# Side-chain replacements in a minibinder for ribose 5-phosphate isomerase B

The target was bacterial ribose 5-phosphate isomerase B.

Target sequence: MIFIASDHAGLNIKRVATKYCKEHNIEFKDLGVHVSDSVDYPDMAETLCQEMLKDIDNSIGILICGSGIGMSIAANRHRAIRAALCFDPYTAAVARKHNNANVLCLGERVIGVGVAEAVIEVFLNEAFEGDRHTIRVEKLTNIKD

Starting binder sequence: GEEEELEKLIEALFDEVYELYSQKIKRLWERIEENGGDEELIEKFHRLYSLFDKIYKEYENDPEAFLANREQYREEAEEFSQ

Every structure and binding effect described here was predicted by computation, not measured.

Step 1. The binder's replacements were Glu11 to Asp and Ser22 to Thr, both in its first helix. Glu11 had formed a salt bridge with target Arg15, while Ser22 touched target Leu11 and hydrogen-bonded to target Asn12. The pair reduced predicted affinity, so the starting design remained the parent, the best design so far. Both polar contacts disappeared, perhaps because aspartate has less reach and threonine's branch repositioned the hydroxyl.

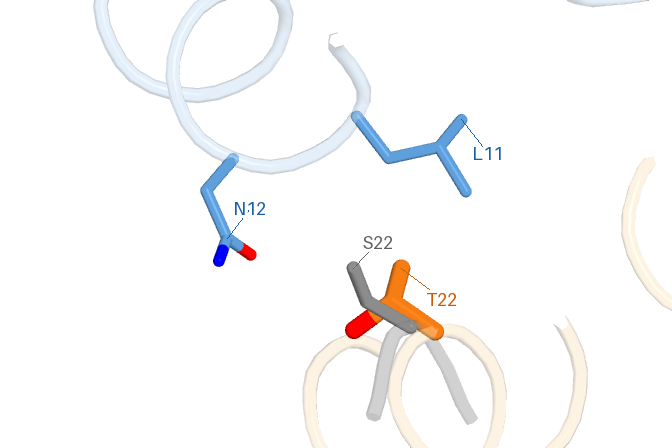
Ser22 to Thr beside target Leu11 and Asn12, with the old side chain gray, the new one orange and target residues blue. Here and below, any dashes link polar atoms that lie close in one sampled model; some don't hold up in repeat predictions, and the text doesn't count them.

Step 2. Glu11 to Arg and Phe14 to Ile changed two residues that met target Arg15, through charge and packing respectively. The model indicated severely impaired binding. No reliable complex emerged, but placing one arginine against another while removing a supporting ring was a plausible cause.

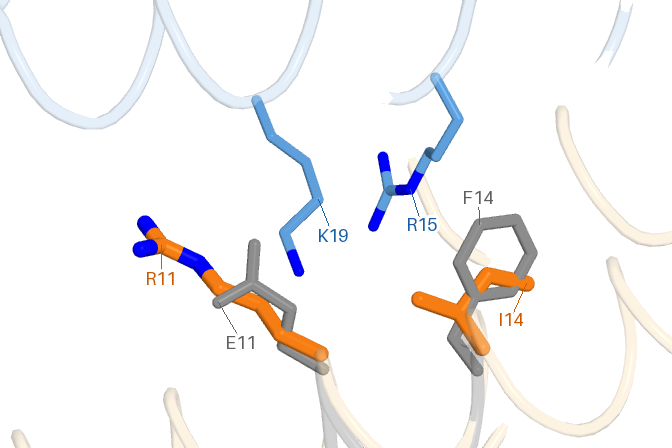
Glu11 to Arg and Phe14 to Ile, overlaid on the parent's pose, with target Arg15 and Lys19.

Step 3. Phe14 to Asp came with Tyr49 to Leu in the second helix. The old rings had rested on target Arg15 and Val39, respectively. This variant was predicted to be much the weaker binder. Its placement was uncertain, though losing aromatic surface from both helices may have been responsible.

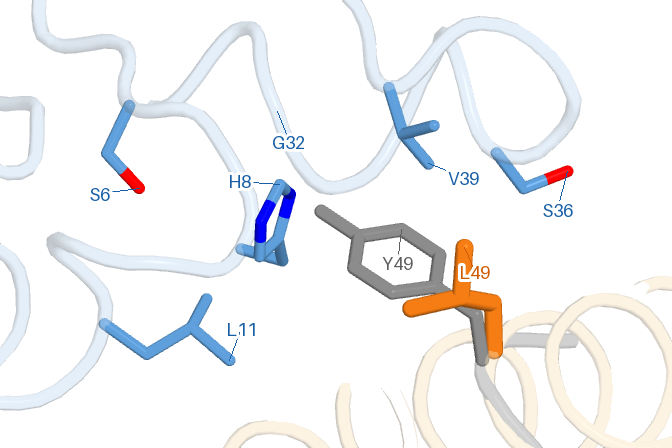
Tyr49 to Leu, overlaid on the parent's pose, near target His8 and Val39.

Step 4. Asp53 to His and Tyr56 to Asp altered second-helix residues lying against target Val33; Tyr56 also hydrogen-bonded to target Asp30. Together they made computed binding weaker. His53 found no lasting partner, and Asp56 sat near target Asp30, probably trading a hydrogen bond for repulsion.

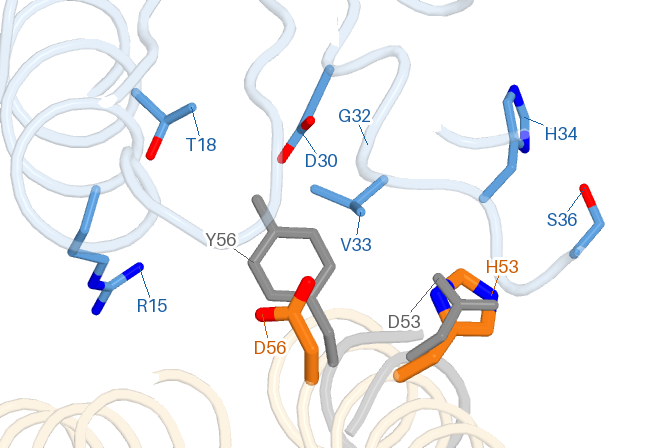
Asp53 to His and Tyr56 to Asp near target Asp30 and Val33.

Step 5. Ser22 to Asp was paired with Asp53 to His. The serine had contacted target Leu11 and Asn12, and the aspartate target Val33. Modelled binding appeared greatly diminished. There was no dependable structure to inspect, but a charge beside the target's leucine could have been costly to bury.

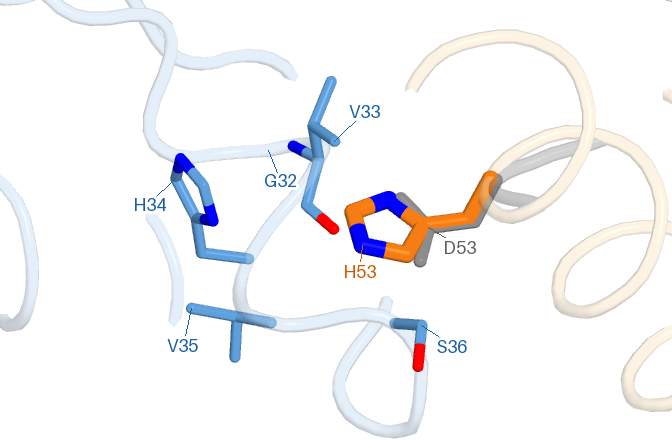
Asp53 to His, overlaid on the parent's pose, near target Val33 and His34.

Step 6. Trp29 to His, in the first helix, accompanied Lys57 to Ile, in the second. Trp29 had packed against and hydrogen-bonded to target His8, while Lys57 grazed target Val33 and His34. The replacements were roughly neutral for predicted affinity and were not kept. His29 preserved both interactions, suggesting that a smaller ring sufficed, and Ile57 had no consistent partner.

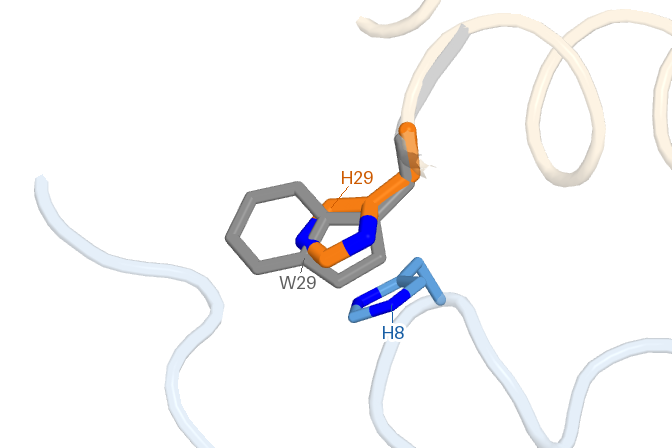
Trp29 to His beside target His8.

Step 7. Ser22 to Ala came with Gln23 to Asn. Ser22 had engaged target Leu11 and Asn12, whereas Gln23 held no stable contact. The model indicated improved binding, and this variant became the parent. Ala22 still lay against target Leu11, while Asn23 took over the hydrogen bond to target Asn12, plausibly giving each a better-matched neighbor. Elsewhere, binder Tyr49 left target Val39 and bonded to the target's Val33 backbone, and binder Trp29 lost its hydrogen bond.

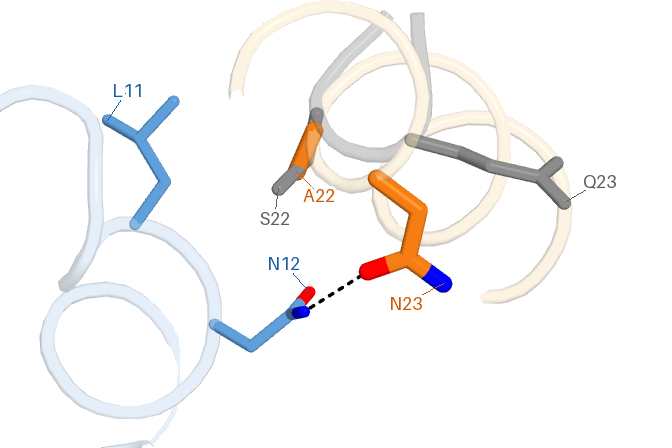
Ser22 to Ala and Gln23 to Asn beside target Leu11 and Asn12.

Step 8. Lys26 to Ser was combined with Ile42 to Lys. In the first helix, Lys26 had touched target Ala9 and paired with target Glu108; Ile42 had no regular partner. The variant was the stronger predicted binder and became the parent. Ser26 only brushed the target, and Lys42 stayed unengaged. However, binder Ile25, His46 and Phe52 gained contacts with target His8, Ser36 and Leu11, respectively, so a shorter side chain may have let the helices settle better.

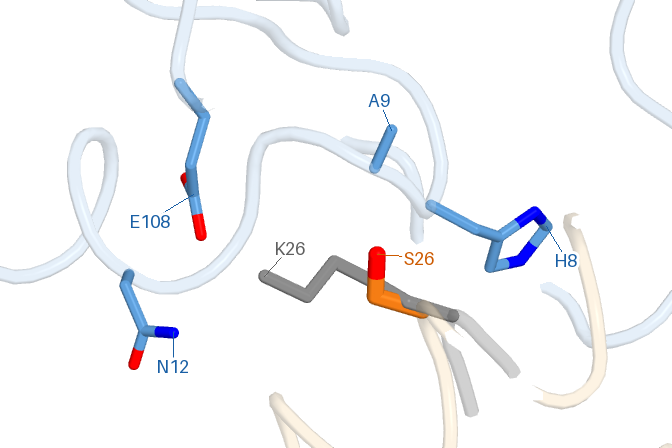
Lys26 to Ser near target His8, Ala9 and Glu108.

Step 9. Ser26 to Phe accompanied Tyr49 to Gln. Ser26 had skimmed target His8 and Ala9, while Tyr49 lay across target His8, His34, Val35 and Ser36 and bonded to the target's Val33 backbone. The pair made predicted binding weaker. Phe26 reached target Ala9 and Arg109, but Gln49 engaged only target His8 and Val35. Either added bulk or the loss of tyrosine's broad loop coverage could explain this.

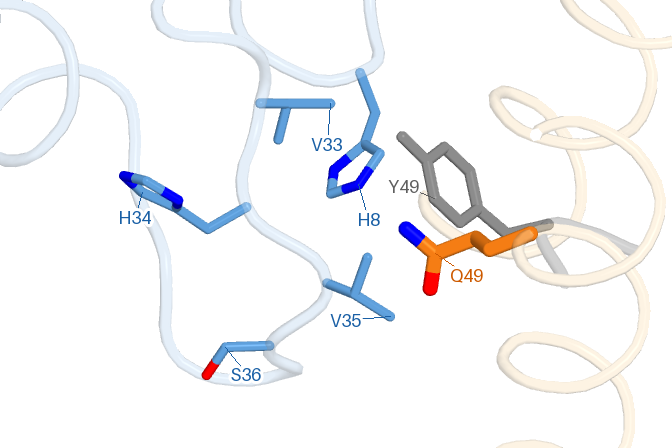
Tyr49 to Gln near target His8, Val33 and Val35.

Step 10. Trp29 to Gly came with Glu30 to Asp. Trp29 had leaned on target His8 and Ser38, and Glu30 scarcely reached target Arg109. Computed binding appeared enhanced, making this the new parent. Gly29 made little contact, but Asp30 hydrogen-bonded to target His8 and formed a salt bridge with target Arg109, which also bonded to binder Ser26. Removing the large ring may have made room for this polar network.

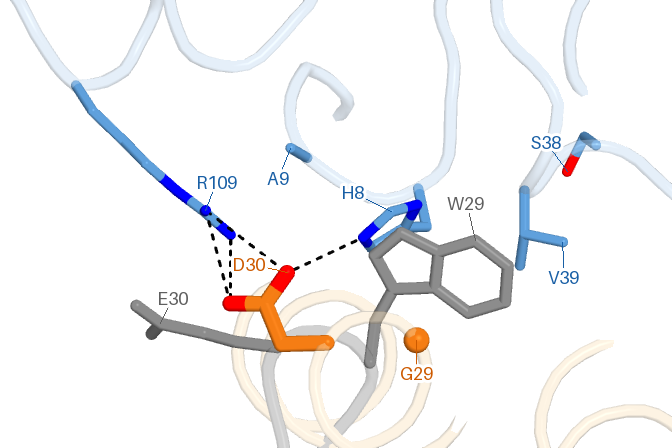
Trp29 to Gly and Glu30 to Asp near target His8, Ser38 and Arg109.

Step 11. Glu11 to Asp and Glu60 to Leu changed the salt-bridge partners of target Arg15 and Lys22, one on each binder helix. The replacements reduced predicted affinity. Neither new residue held a contact, presumably because aspartate fell short here and leucine carries no charge.

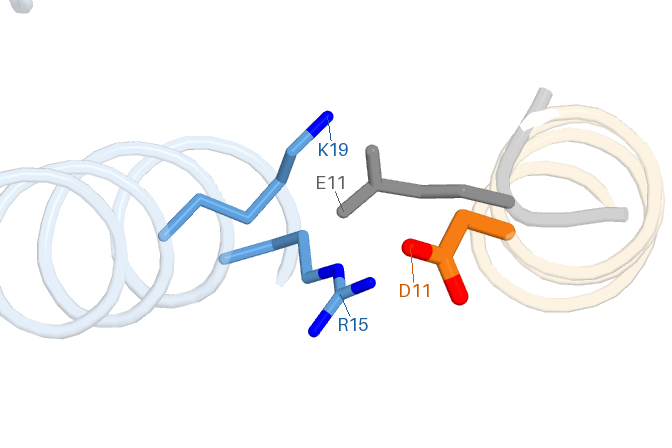
Glu11 to Asp near target Arg15 and Lys19.

Step 12. Ala22 to Tyr and Ile25 to Met altered two residues resting on target Leu11, with Ile25 also touching target His8. The model indicated badly impaired binding. Although Tyr22 gained a hydrogen bond to target Glu108, the binder shifted, and its Glu11 and Phe14 lost target Arg15. Met25 retained only target Leu11. The tyrosine was probably too large for the original fit.

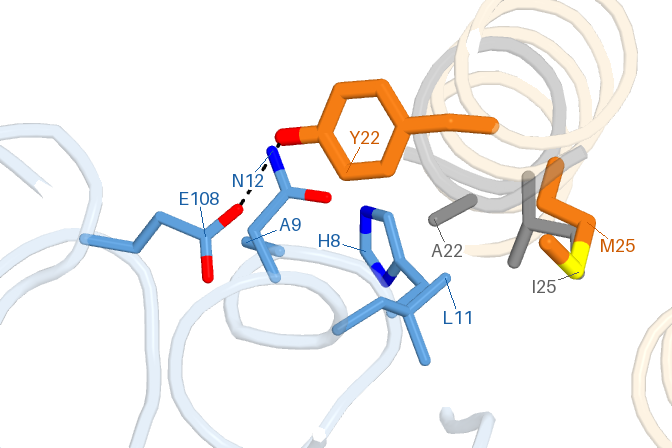
Ala22 to Tyr and Ile25 to Met near target His8, Leu11 and Glu108.

Step 13. Glu11 to Asp and Phe14 to Leu revisited the salt bridge and ring contact with target Arg15. The variant was expected to bind more weakly than the parent. This time Asp11 paired with both target Arg15 and Lys19, but Leu14 hardly met the arginine. That suggested a role for the flat ring, although its effect was not isolated.

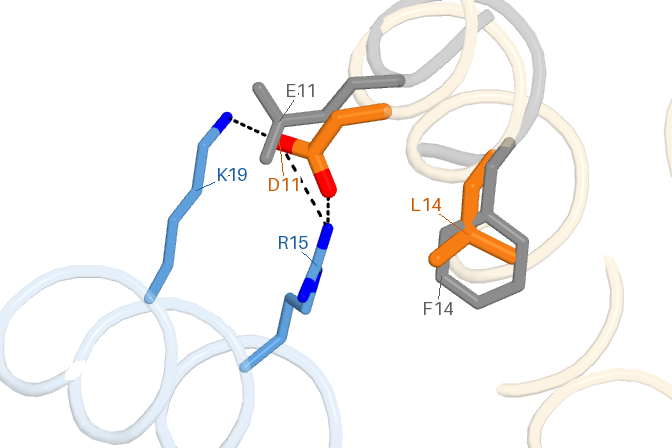
Glu11 to Asp and Phe14 to Leu beside target Arg15 and Lys19.

Step 14. Ser26 to Lys accompanied His46 to Lys. Ser26 had hydrogen-bonded to target Arg109, and His46, in the second helix, touched target Ser36. These made modelled binding weaker. Lys26 regained its salt bridge with target Glu108 at the expense of the hydrogen bond, and Lys46 merely grazed target Val35. As in step 8, a small residue seemed preferable at position 26, though losing histidine may also have mattered.

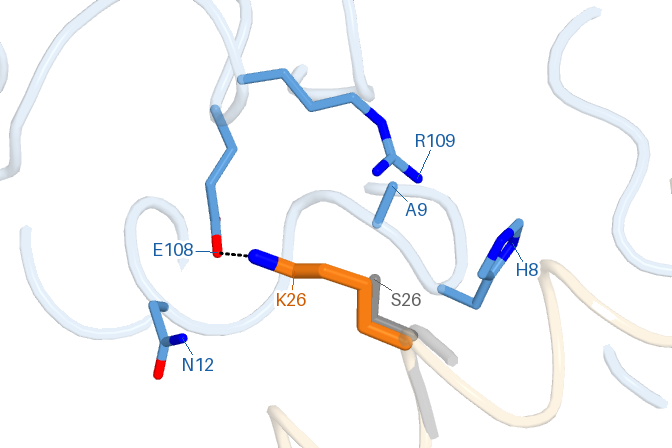
Ser26 to Lys near target Ala9, Glu108 and Arg109.

Step 15. Asp15 to Ser and Glu33 to Ser both lay in the first helix. Asp15 had formed salt bridges with target Arg15 and Lys19, while Glu33 brushed target His8 and Val39. Predicted binding appeared essentially unaffected, and the parent was retained. Ser15 hydrogen-bonded to target Arg15 and binder Glu11 switched to target Lys19, which probably compensated.

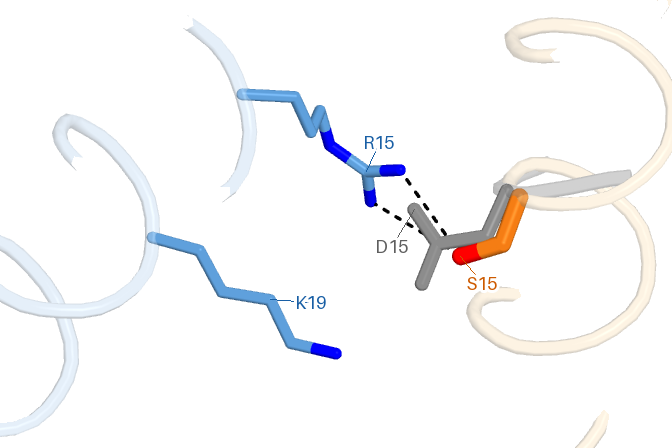
Asp15 to Ser beside target Arg15 and Lys19.

Step 16. Glu11 to Asp was joined by Asp30 to Ser. Glu11 had paired with target Arg15, and Asp30 with target His8 and Arg109. The replacements sharply reduced predicted affinity. Asp11 lost contact, Ser30 managed only a hydrogen bond to target Arg109, and binder Ser26 released that arginine. Weakening charged anchors at both ends of the helix likely explained the large drop.

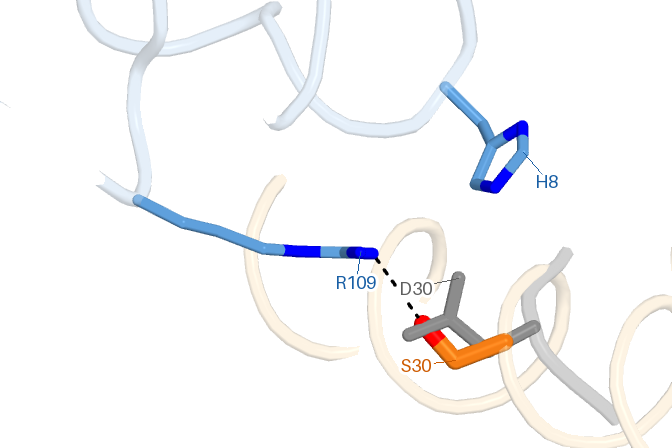
Asp30 to Ser beside target His8 and Arg109.

Step 17. Glu33 to Lys came with Glu60 to Leu. Glu33 had lightly touched target His8 and Val39, and Glu60 formed a salt bridge with target Lys22. The model indicated little change in binding, so the parent stayed. Lys33 skimmed target Val39, and Leu60 lost the salt bridge. Unless the effects cancelled, that bridge was dispensable, pointing toward Glu11 to Asp as the liability in step 11.

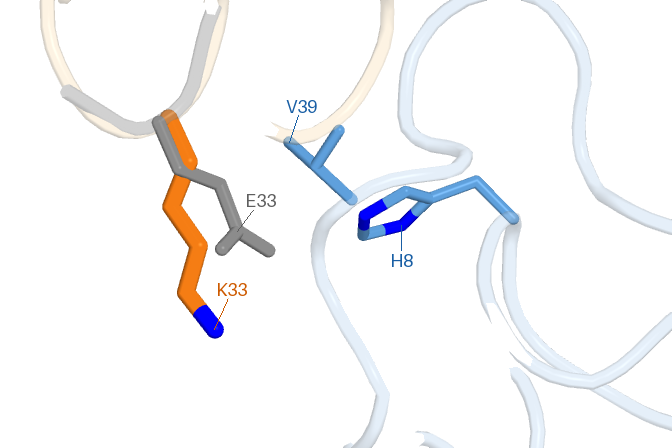
Glu33 to Lys near target His8 and Val39.

The best design came from step 10 and was predicted to bind far better than the start. It carried Ser22 to Ala, Gln23 to Asn, Lys26 to Ser, Trp29 to Gly, Glu30 to Asp and Ile42 to Lys.

Final binder sequence: GEEEELEKLIEALFDEVYELYANKISRLGDRIEENGGDEELKEKFHRLYSLFDKIYKEYENDPEAFLANREQYREEAEEFSQ

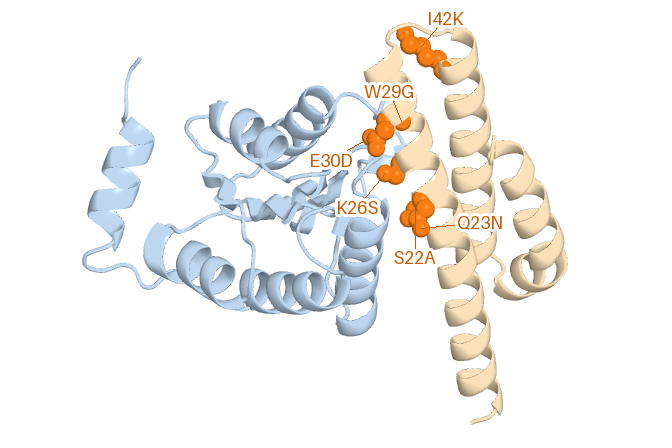
The final complex, with the target pale blue, the binder pale orange and side chains differing from the start as orange spheres.

Because replacements came in pairs, preferences at single positions remained inferences. Along the binder's first helix, the predictions favored Glu11 and aromatic Phe14 against target Arg15, small nonpolar Ala22 against target Leu11, and Asn23 bonding to target Asn12. They also favored small residues at 26 and 29, with acidic Asp30 engaging target His8 and Arg109. Binder Tyr49 supplied a ring and backbone hydrogen bonds at the target's Gly32 and Val33. Binder Tyr18, Ile25, Phe45 and Phe52 completed the packing around target Leu11 and His8, though of these only Ile25 was varied. Binder positions 15, 33 and 60 seemed tolerant.

The predictions disfavored shortening Glu11 or reversing its charge, removing the rings at 14 and 49, placing bulk or charge at 22, enlarging 26, losing the acid at 30, and setting an acid at 56 beside target Asp30.